# Designing a minibinder against a bacterial DUF1579 domain-containing protein

Target sequence: MHAEPLPEHQWLNRLVGSWRSEASAQMGPNEPPIKLEGTESFRSVGGVWFIGEGTGQMPGGDPTQTIMSLGYDGRQGRYVGTFLGSMMHEIWIYVGSLDAARQKLVLDTTGPNFEQDGMAQYQDIIEFISDDHRTLSSQILDKEGVWQPFMTAHYYRTA

Starting binder, 89 residues: MFHAYLFEYLLEEISKPGSSDEKEQREEIKELRKLIGDALKAKVTAEDAAELHDEASAKYEANPSSENLKDLIEASFQYAFIQIKKLNQ

A model of the two together, with the target as the first chain:
Amino acid sequence: MHAEPLPEHQWLNRLVGSWRSEASAQMGPNEPPIKLEGTESFRSVGGVWFIGEGTGQMPGGDPTQTIMSLGYDGRQGRYVGTFLGSMMHEIWIYVGSLDAARQKLVLDTTGPNFEQDGMAQYQDIIEFISDDHRTLSSQILDKEGVWQPFMTAHYYRTA
Amino acid sequence: MFHAYLFEYLLEEISKPGSSDEKEQREEIKELRKLIGDALKAKVTAEDAAELHDEASAKYEANPSSENLKDLIEASFQYAFIQIKKLNQ
């Protein structure tokens, strides 16, 4: 017995494969960027769930491990998923939608704010630049109702 | 999600040469989280963010006190956030 994949599941299948990742933060106008490098391997579970296992490291730091799960709930008409990792106790729960151009998947979630004195609304956005290049961007909703971007990572297919 | 990884890692790296007292270390991390949150909320131009970073850097280099380090940390994150915001415009 198996569930039949929908076009929305087929869009997620674009993630399947092996990727290297990089992100950087420029901490001053004359400072070299701090670089975060990693990997991510996505696999399909029956064509309806997609599991990404990632690693990350900074110079001199211990490796980290992550799991991202993504699916599509055909009854409710929405993308769903989770994010968890070795650096935190929280699991993040996604509810998301794909844009009209079918290039950006916007994943809504909630969790602790940066101060860890309350909760905030976040978005993680997966965008395909090409079949072999995608970005993951993160933004937080401030108290004035404006989305504030704070991270962008690039993923390049290696297999 | 991924932001939690990035900032937790940076906070831990900044705090590694810190206190051996666990209670004092936890209070230091709380203060650093507030500085990063304040940096994200700052309403400054990209030019002002660069100036503020260079001023804090010069002060810390001249006098590497805890207070000057905290000012440099806040200015550094503020600069980084302003650069990311520009890329997403």

The site is a largely hydrophobic surface of target strands and loops. The binder's N-terminus and helix 1 lie against strand residues including target L36, F83 and M151. Helix 2 meets the loop carrying target F114 and E115, helices 3 and 4 meet the loop around target M27, and helix 4 also covers target Q148 to M151. Mutations are always in the binder, and the template is the best design so far.

All structures and outcomes here are computed predictions, untested by experiment.

## 1. Positions 5 and 77

Q: Y5 touches target G56, T64 and M87 and hydrogen-bonds to the target's Q57 backbone; F77 rests on target M27. Is predicted binding lower or higher after mutating Y to R at position 5 and F to M at position 77?

A: Neither; it is essentially the same, so the template stays. R5 lies against target M58, and M77 keeps the M27 contact. Both long side chains may partly replace the rings' packing.

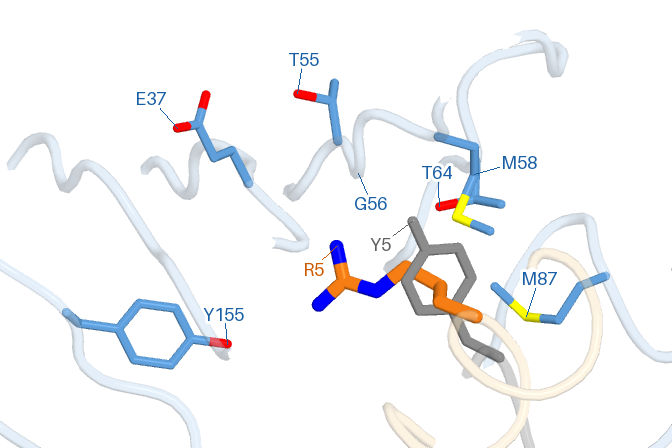
Y to R at position 5 near target G56, M58, T64 and M87, with the old side chain gray, the new one orange and target residues blue. Dashes in these pictures mark polar contacts in a single prediction; a bond that most other predictions lack is treated as absent in the text.

## 2. Positions 81 and 85

Q: F81 contacts target F114 and F150, while K85 lies along target Q148 and hydrogen-bonds to it. What does mutating F to M at position 81 and K to R at position 85 do to predicted affinity?

A: It lowers it, and neither mutation is kept. R85 retains the hydrogen bond and packs against target P149, but M81 reaches only target F150. Lost aromatic packing is a plausible cause, though the mutations are not tested separately.

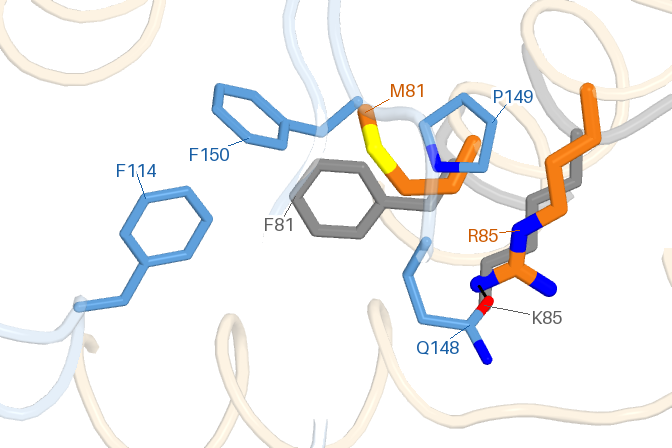
F to M at position 81 and K to R at position 85, with target F114, Q148, P149 and F150.

## 3. Positions 5 and 9

Q: Y5 sits against target G56, T64 and M87, and Y9 against target M58 and G61. Would one anticipate weaker binding with Y to H at position 5 and Y to N at position 9?

A: No, comparable binding is predicted, and the template stands. H5 touches target M87 and M88, and N9 still reaches target M58, suggesting that neither tyrosine is essential.

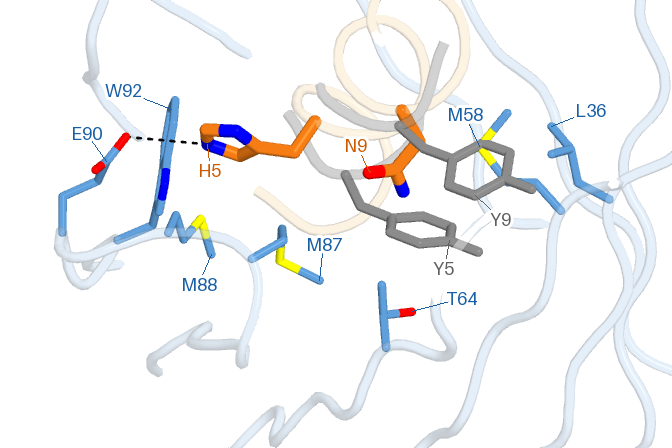
Y to H at position 5 and Y to N at position 9, with target M58, T64, M87 and M88.

## 4. Positions 43 and 88

Q: K43, in a binder loop, forms a salt bridge with target E144; N88 touches target P149. How does predicted affinity change with K to E at position 43 and N to Q at position 88?

A: It holds steady, leaving the template unchanged. E43 makes no lasting contact, while Q88 adds a hydrogen bond to target T152. These effects may cancel, or both may be minor.

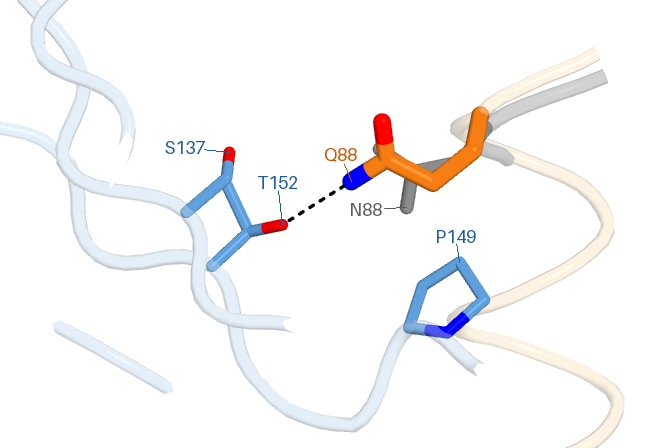
N to Q at position 88, with target S137, P149 and T152.

## 5. Positions 6 and 36

Q: Binder L6 contacts target L36, and binder I36 grazes target F114. Is predicted binding lower or higher after L to F at position 6 and I to A at position 36?

A: Higher, and this variant becomes the template. F6 lies against target A23, S24 and M151, and binder H3 gains a hydrogen bond to target D124. A36 still only grazes target F114. The ring may cover the strands better, although A36 could also contribute.

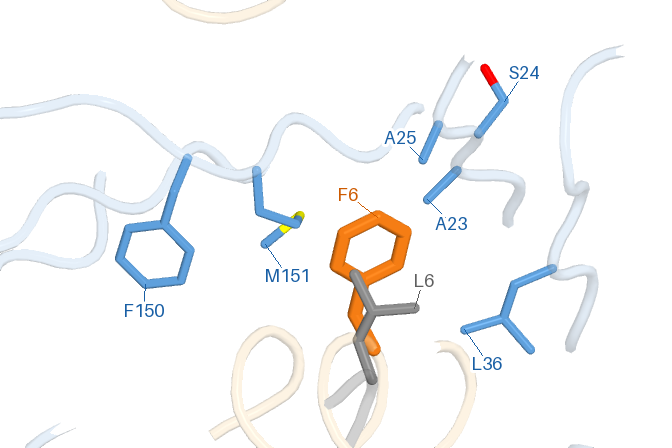
L to F at position 6, with target A23, S24, L36 and M151.

## 6. Positions 40 and 84

Q: L40 touches target F114 and I140, and I84 covers target P149, F150 and M151. What does mutating L to V at position 40 and I to V at position 84 do to predicted affinity?

A: It raises it, and both valines carry forward. V84 keeps the same partners, while V40 retains only target F114. Smaller side chains might let the helices settle better, but the contacts do not explain the gain.

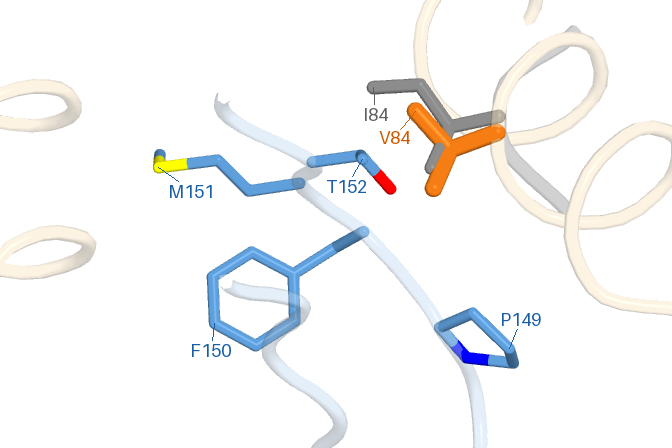
I to V at position 84, with target P149, F150, M151 and T152.

## 7. Positions 10 and 33

Q: L10 contacts target A25 and I34, while R33 runs along target F114, E115 and Q116. Would one expect weaker binding with L to I at position 10 and R to V at position 33?

A: Yes, weaker binding is expected, so the template stays. I10 adds target M27, but V33 merely brushes target F114, and binder F2 loses target L136 and A153. Valine may be too short to support the target loop, though its effect is not isolated.

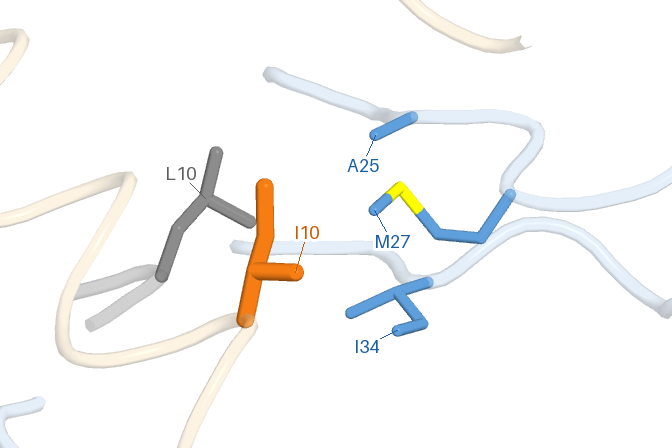
L to I at position 10, with target A25, M27 and I34.

## 8. Positions 8, 79 and 84

Q: E8 skims target M58, M87 and Q116, Y79 covers target Q26 to P29, and V84 covers target P149 to M151. How does predicted affinity respond to E to F at position 8, Y to F at position 79 and V to Y at position 84?

A: It falls sharply, and the variant is dropped. F8 touches target M87, and F79 keeps the loop contacts. Y84 additionally reaches target T152 and hydrogen-bonds to the target's S24 backbone, but binder M1, F2 and A4 lose contacts. Bulk at position 84 may shift the binder, although the other mutations could share responsibility.

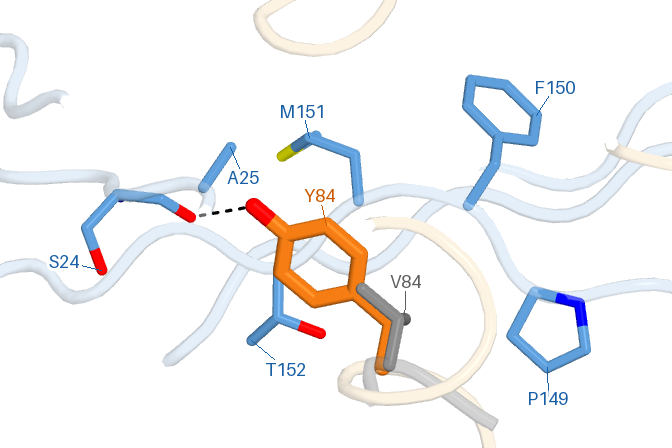
V to Y at position 84, with target S24, A25 and P149 to T152.

## 9. Positions 3, 7 and 88

Q: H3 nestles among target W92, Y122, S138, F150 and M151 and hydrogen-bonds to target D124. F7 touches target F114, and N88 target P149. Is predicted binding lower or higher after H to K at position 3, F to Y at position 7 and N to L at position 88?

A: Much lower, and the template stands. The binder cannot be placed reliably, so its new contacts are unknown. A charged, flexible lysine may suit the histidine's niche poorly, but any of the mutations could be responsible.

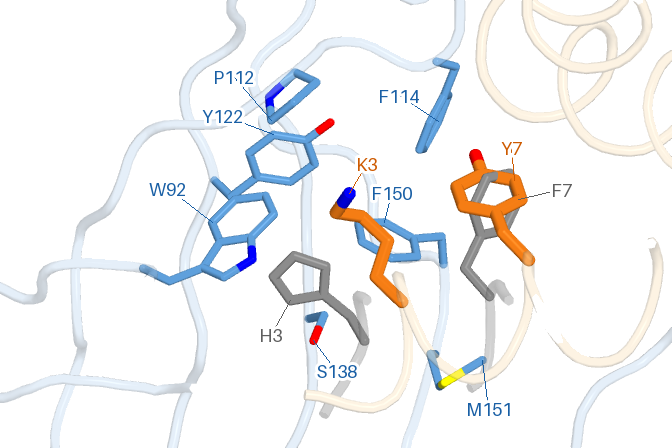
H to K at position 3 and F to Y at position 7, with target W92, F114, Y122 and F150.

## 10. Positions 13 and 76

Q: E13 touches target I34, while S76 contacts target M27 and hydrogen-bonds to its backbone. What does mutating E to I at position 13 and S to Y at position 76 do to predicted affinity?

A: It lowers it, and neither is kept. I13 adds target P59, and Y76 still touches target M27. However, binder positions 53 and 76 both lose their hydrogen bonds to that residue's backbone, suggesting that tyrosine may crowd the loop.

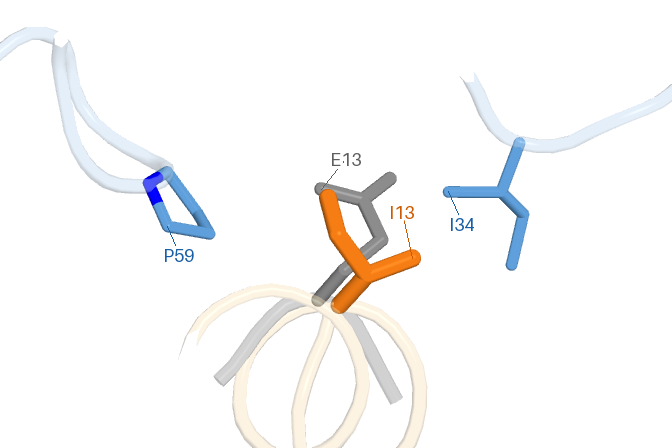
E to I at position 13, with target I34 and P59.

## 11. Positions 2, 6 and 43

Q: F2 contacts target A23, L136, M151 and A153; F6 covers target A23 to A25, L36 and M151; K43 forms salt bridges with target D142 and E144. Would one anticipate weaker binding with F to G at position 2, F to M at position 6 and K to R at position 43?

A: No, similar binding is predicted, and the template is unchanged. G2 hardly reaches the target, but M6 preserves most of the ring's contacts, and R43 keeps the salt bridges while adding target V146. Either F2's ring is dispensable or the other mutations compensate.

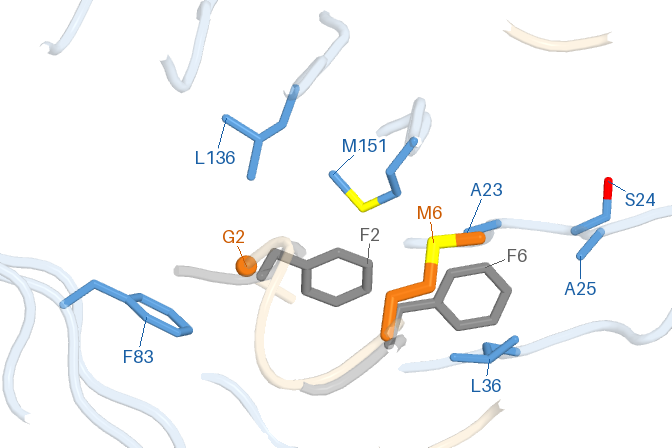
F to G at position 2 and F to M at position 6, with target A23, L36, F83, L136 and M151.

## 12. Positions 1, 53 and 77

Q: M1 contacts target F83, Y94, D124 and L136. H53 touches target G28 and P29 and hydrogen-bonds to the backbone of target M27, on which F77 rests. How does predicted affinity change with M to L at position 1, H to I at position 53 and F to W at position 77?

A: It falls steeply, so the template stays. No dependable binding arrangement emerges. Isoleucine's side chain cannot hydrogen-bond, tryptophan may crowd the loop, and branched leucine may fit poorly; these possibilities cannot be separated.

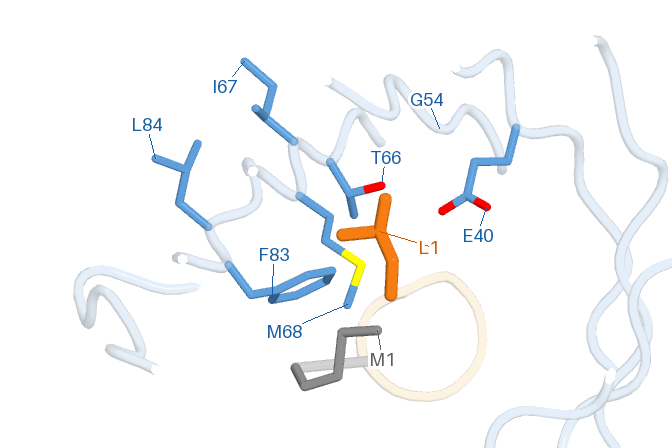
M to L at position 1, laid onto the template's pose, with target T66, M68 and F83.

## 13. Positions 40 and 88

Q: V40 touches target F114, and N88 target P149. Is predicted binding lower or higher after V to F at position 40 and N to H at position 88?

A: Neither; it is about the same, and the template remains. F40 adds target I140 and Q148, and H88 hydrogen-bonds to target T152. Both positions seem to have spare room, but the extra contacts bring no clear benefit.

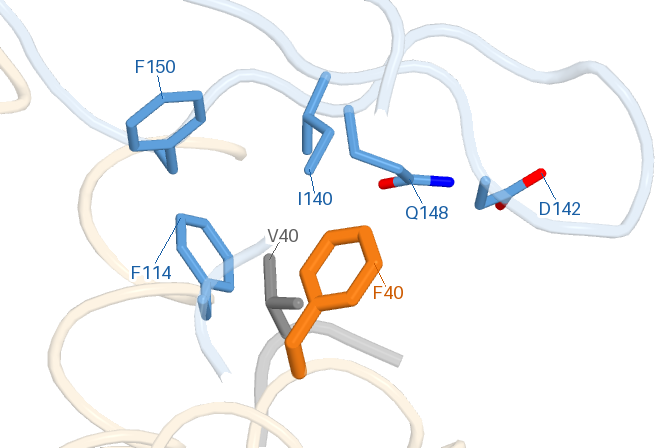
V to F at position 40, with target F114, I140, Q148 and F150.

## 14. Positions 38, 41 and 82

Q: D38 lies near the like charge of target E115, with which K41 forms a salt bridge; I82 has no consistent target contact. What does mutating D to N at position 38, K to F at position 41 and I to V at position 82 do to predicted affinity?

A: It raises it, and all three enter the template. N38 only grazes target E115, F41 lies against target I140, D142 and Q148, and V82 stays off the interface. Reduced repulsion and new packing probably outweigh the lost salt bridge, though individual contributions are unknown.

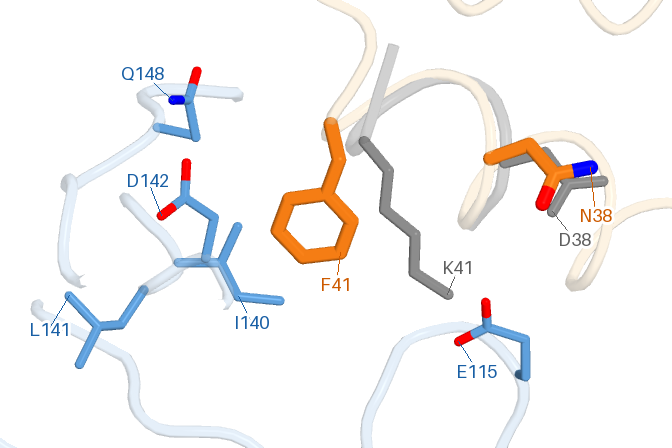
D to N at position 38 and K to F at position 41, with target E115, I140, D142 and Q148.

## 15. Positions 2, 4 and 28

Q: F2 sits among target A23, F83, L136, M151 and A153, A4 touches target M88 and W92, and E28 has no lasting target contact. Would one expect weaker binding with F to E at position 2, A to L at position 4 and E to F at position 28?

A: Yes, far weaker binding is expected, and the variant is dropped. Its placement on the target is uncertain. Because a variant with G2 is tolerated, burying a charge or crowding position 4 seems a likelier cause than losing the ring alone.

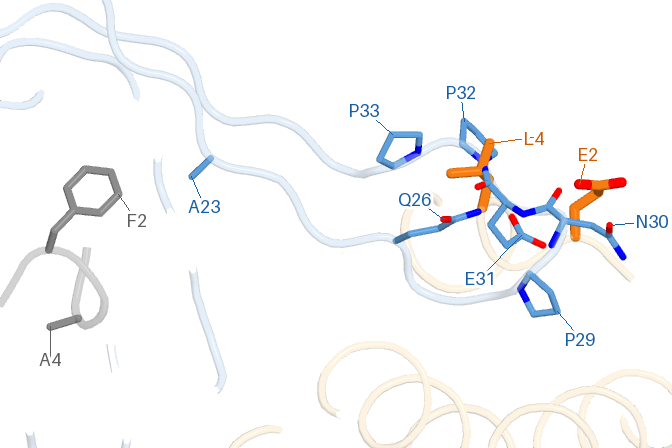
F to E at position 2 and A to L at position 4, laid onto the template's pose, with target A23, Q26 and P29 to P33.

## What this target wants

The best design is variant 14, which carries F6, A36, N38, V40, F41, V82 and V84. Its interface is modelled with confidence, and it is predicted to bind far better than the starting binder.

Final sequence: MFHAYFFEYLLEEISKPGSSDEKEQREEIKELRKLAGNAVFAKVTAEDAAELHDEASAKYEANPSSENLKDLIEASFQYAFVQVKKLNQ

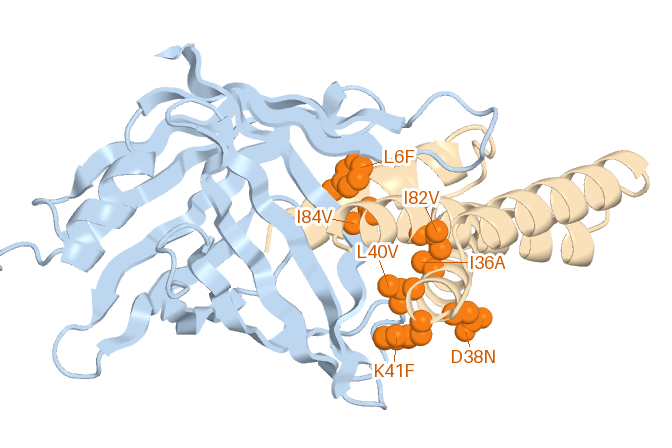
The final complex, with the target pale blue, the binder pale orange and side chains that differ from the start as orange spheres.

Although the mutations all come in groups, the predictions favor a consistent pattern. Along the target strands, they favor keeping binder M1, H3 and a small A4, with a large hydrophobic residue such as F or M at position 6. Positions 5 and 9 tolerate polar replacements.

On helix 2, they favor a long R33, a neutral residue at 38, a hydrophobic one at 40 and an aromatic one at 41. On helix 4, they favor aromatic F81 against target F114 and F150, and compact V84 over target P149 to M151. The backbone of target M27 appears well served by hydrogen bonds from binder H53 and S76.

The predictions argue against negative charge at position 2, lysine at 3, bulk at 76 or 84, and giving up those backbone hydrogen bonds. Extra contacts alone do not reliably improve predicted binding.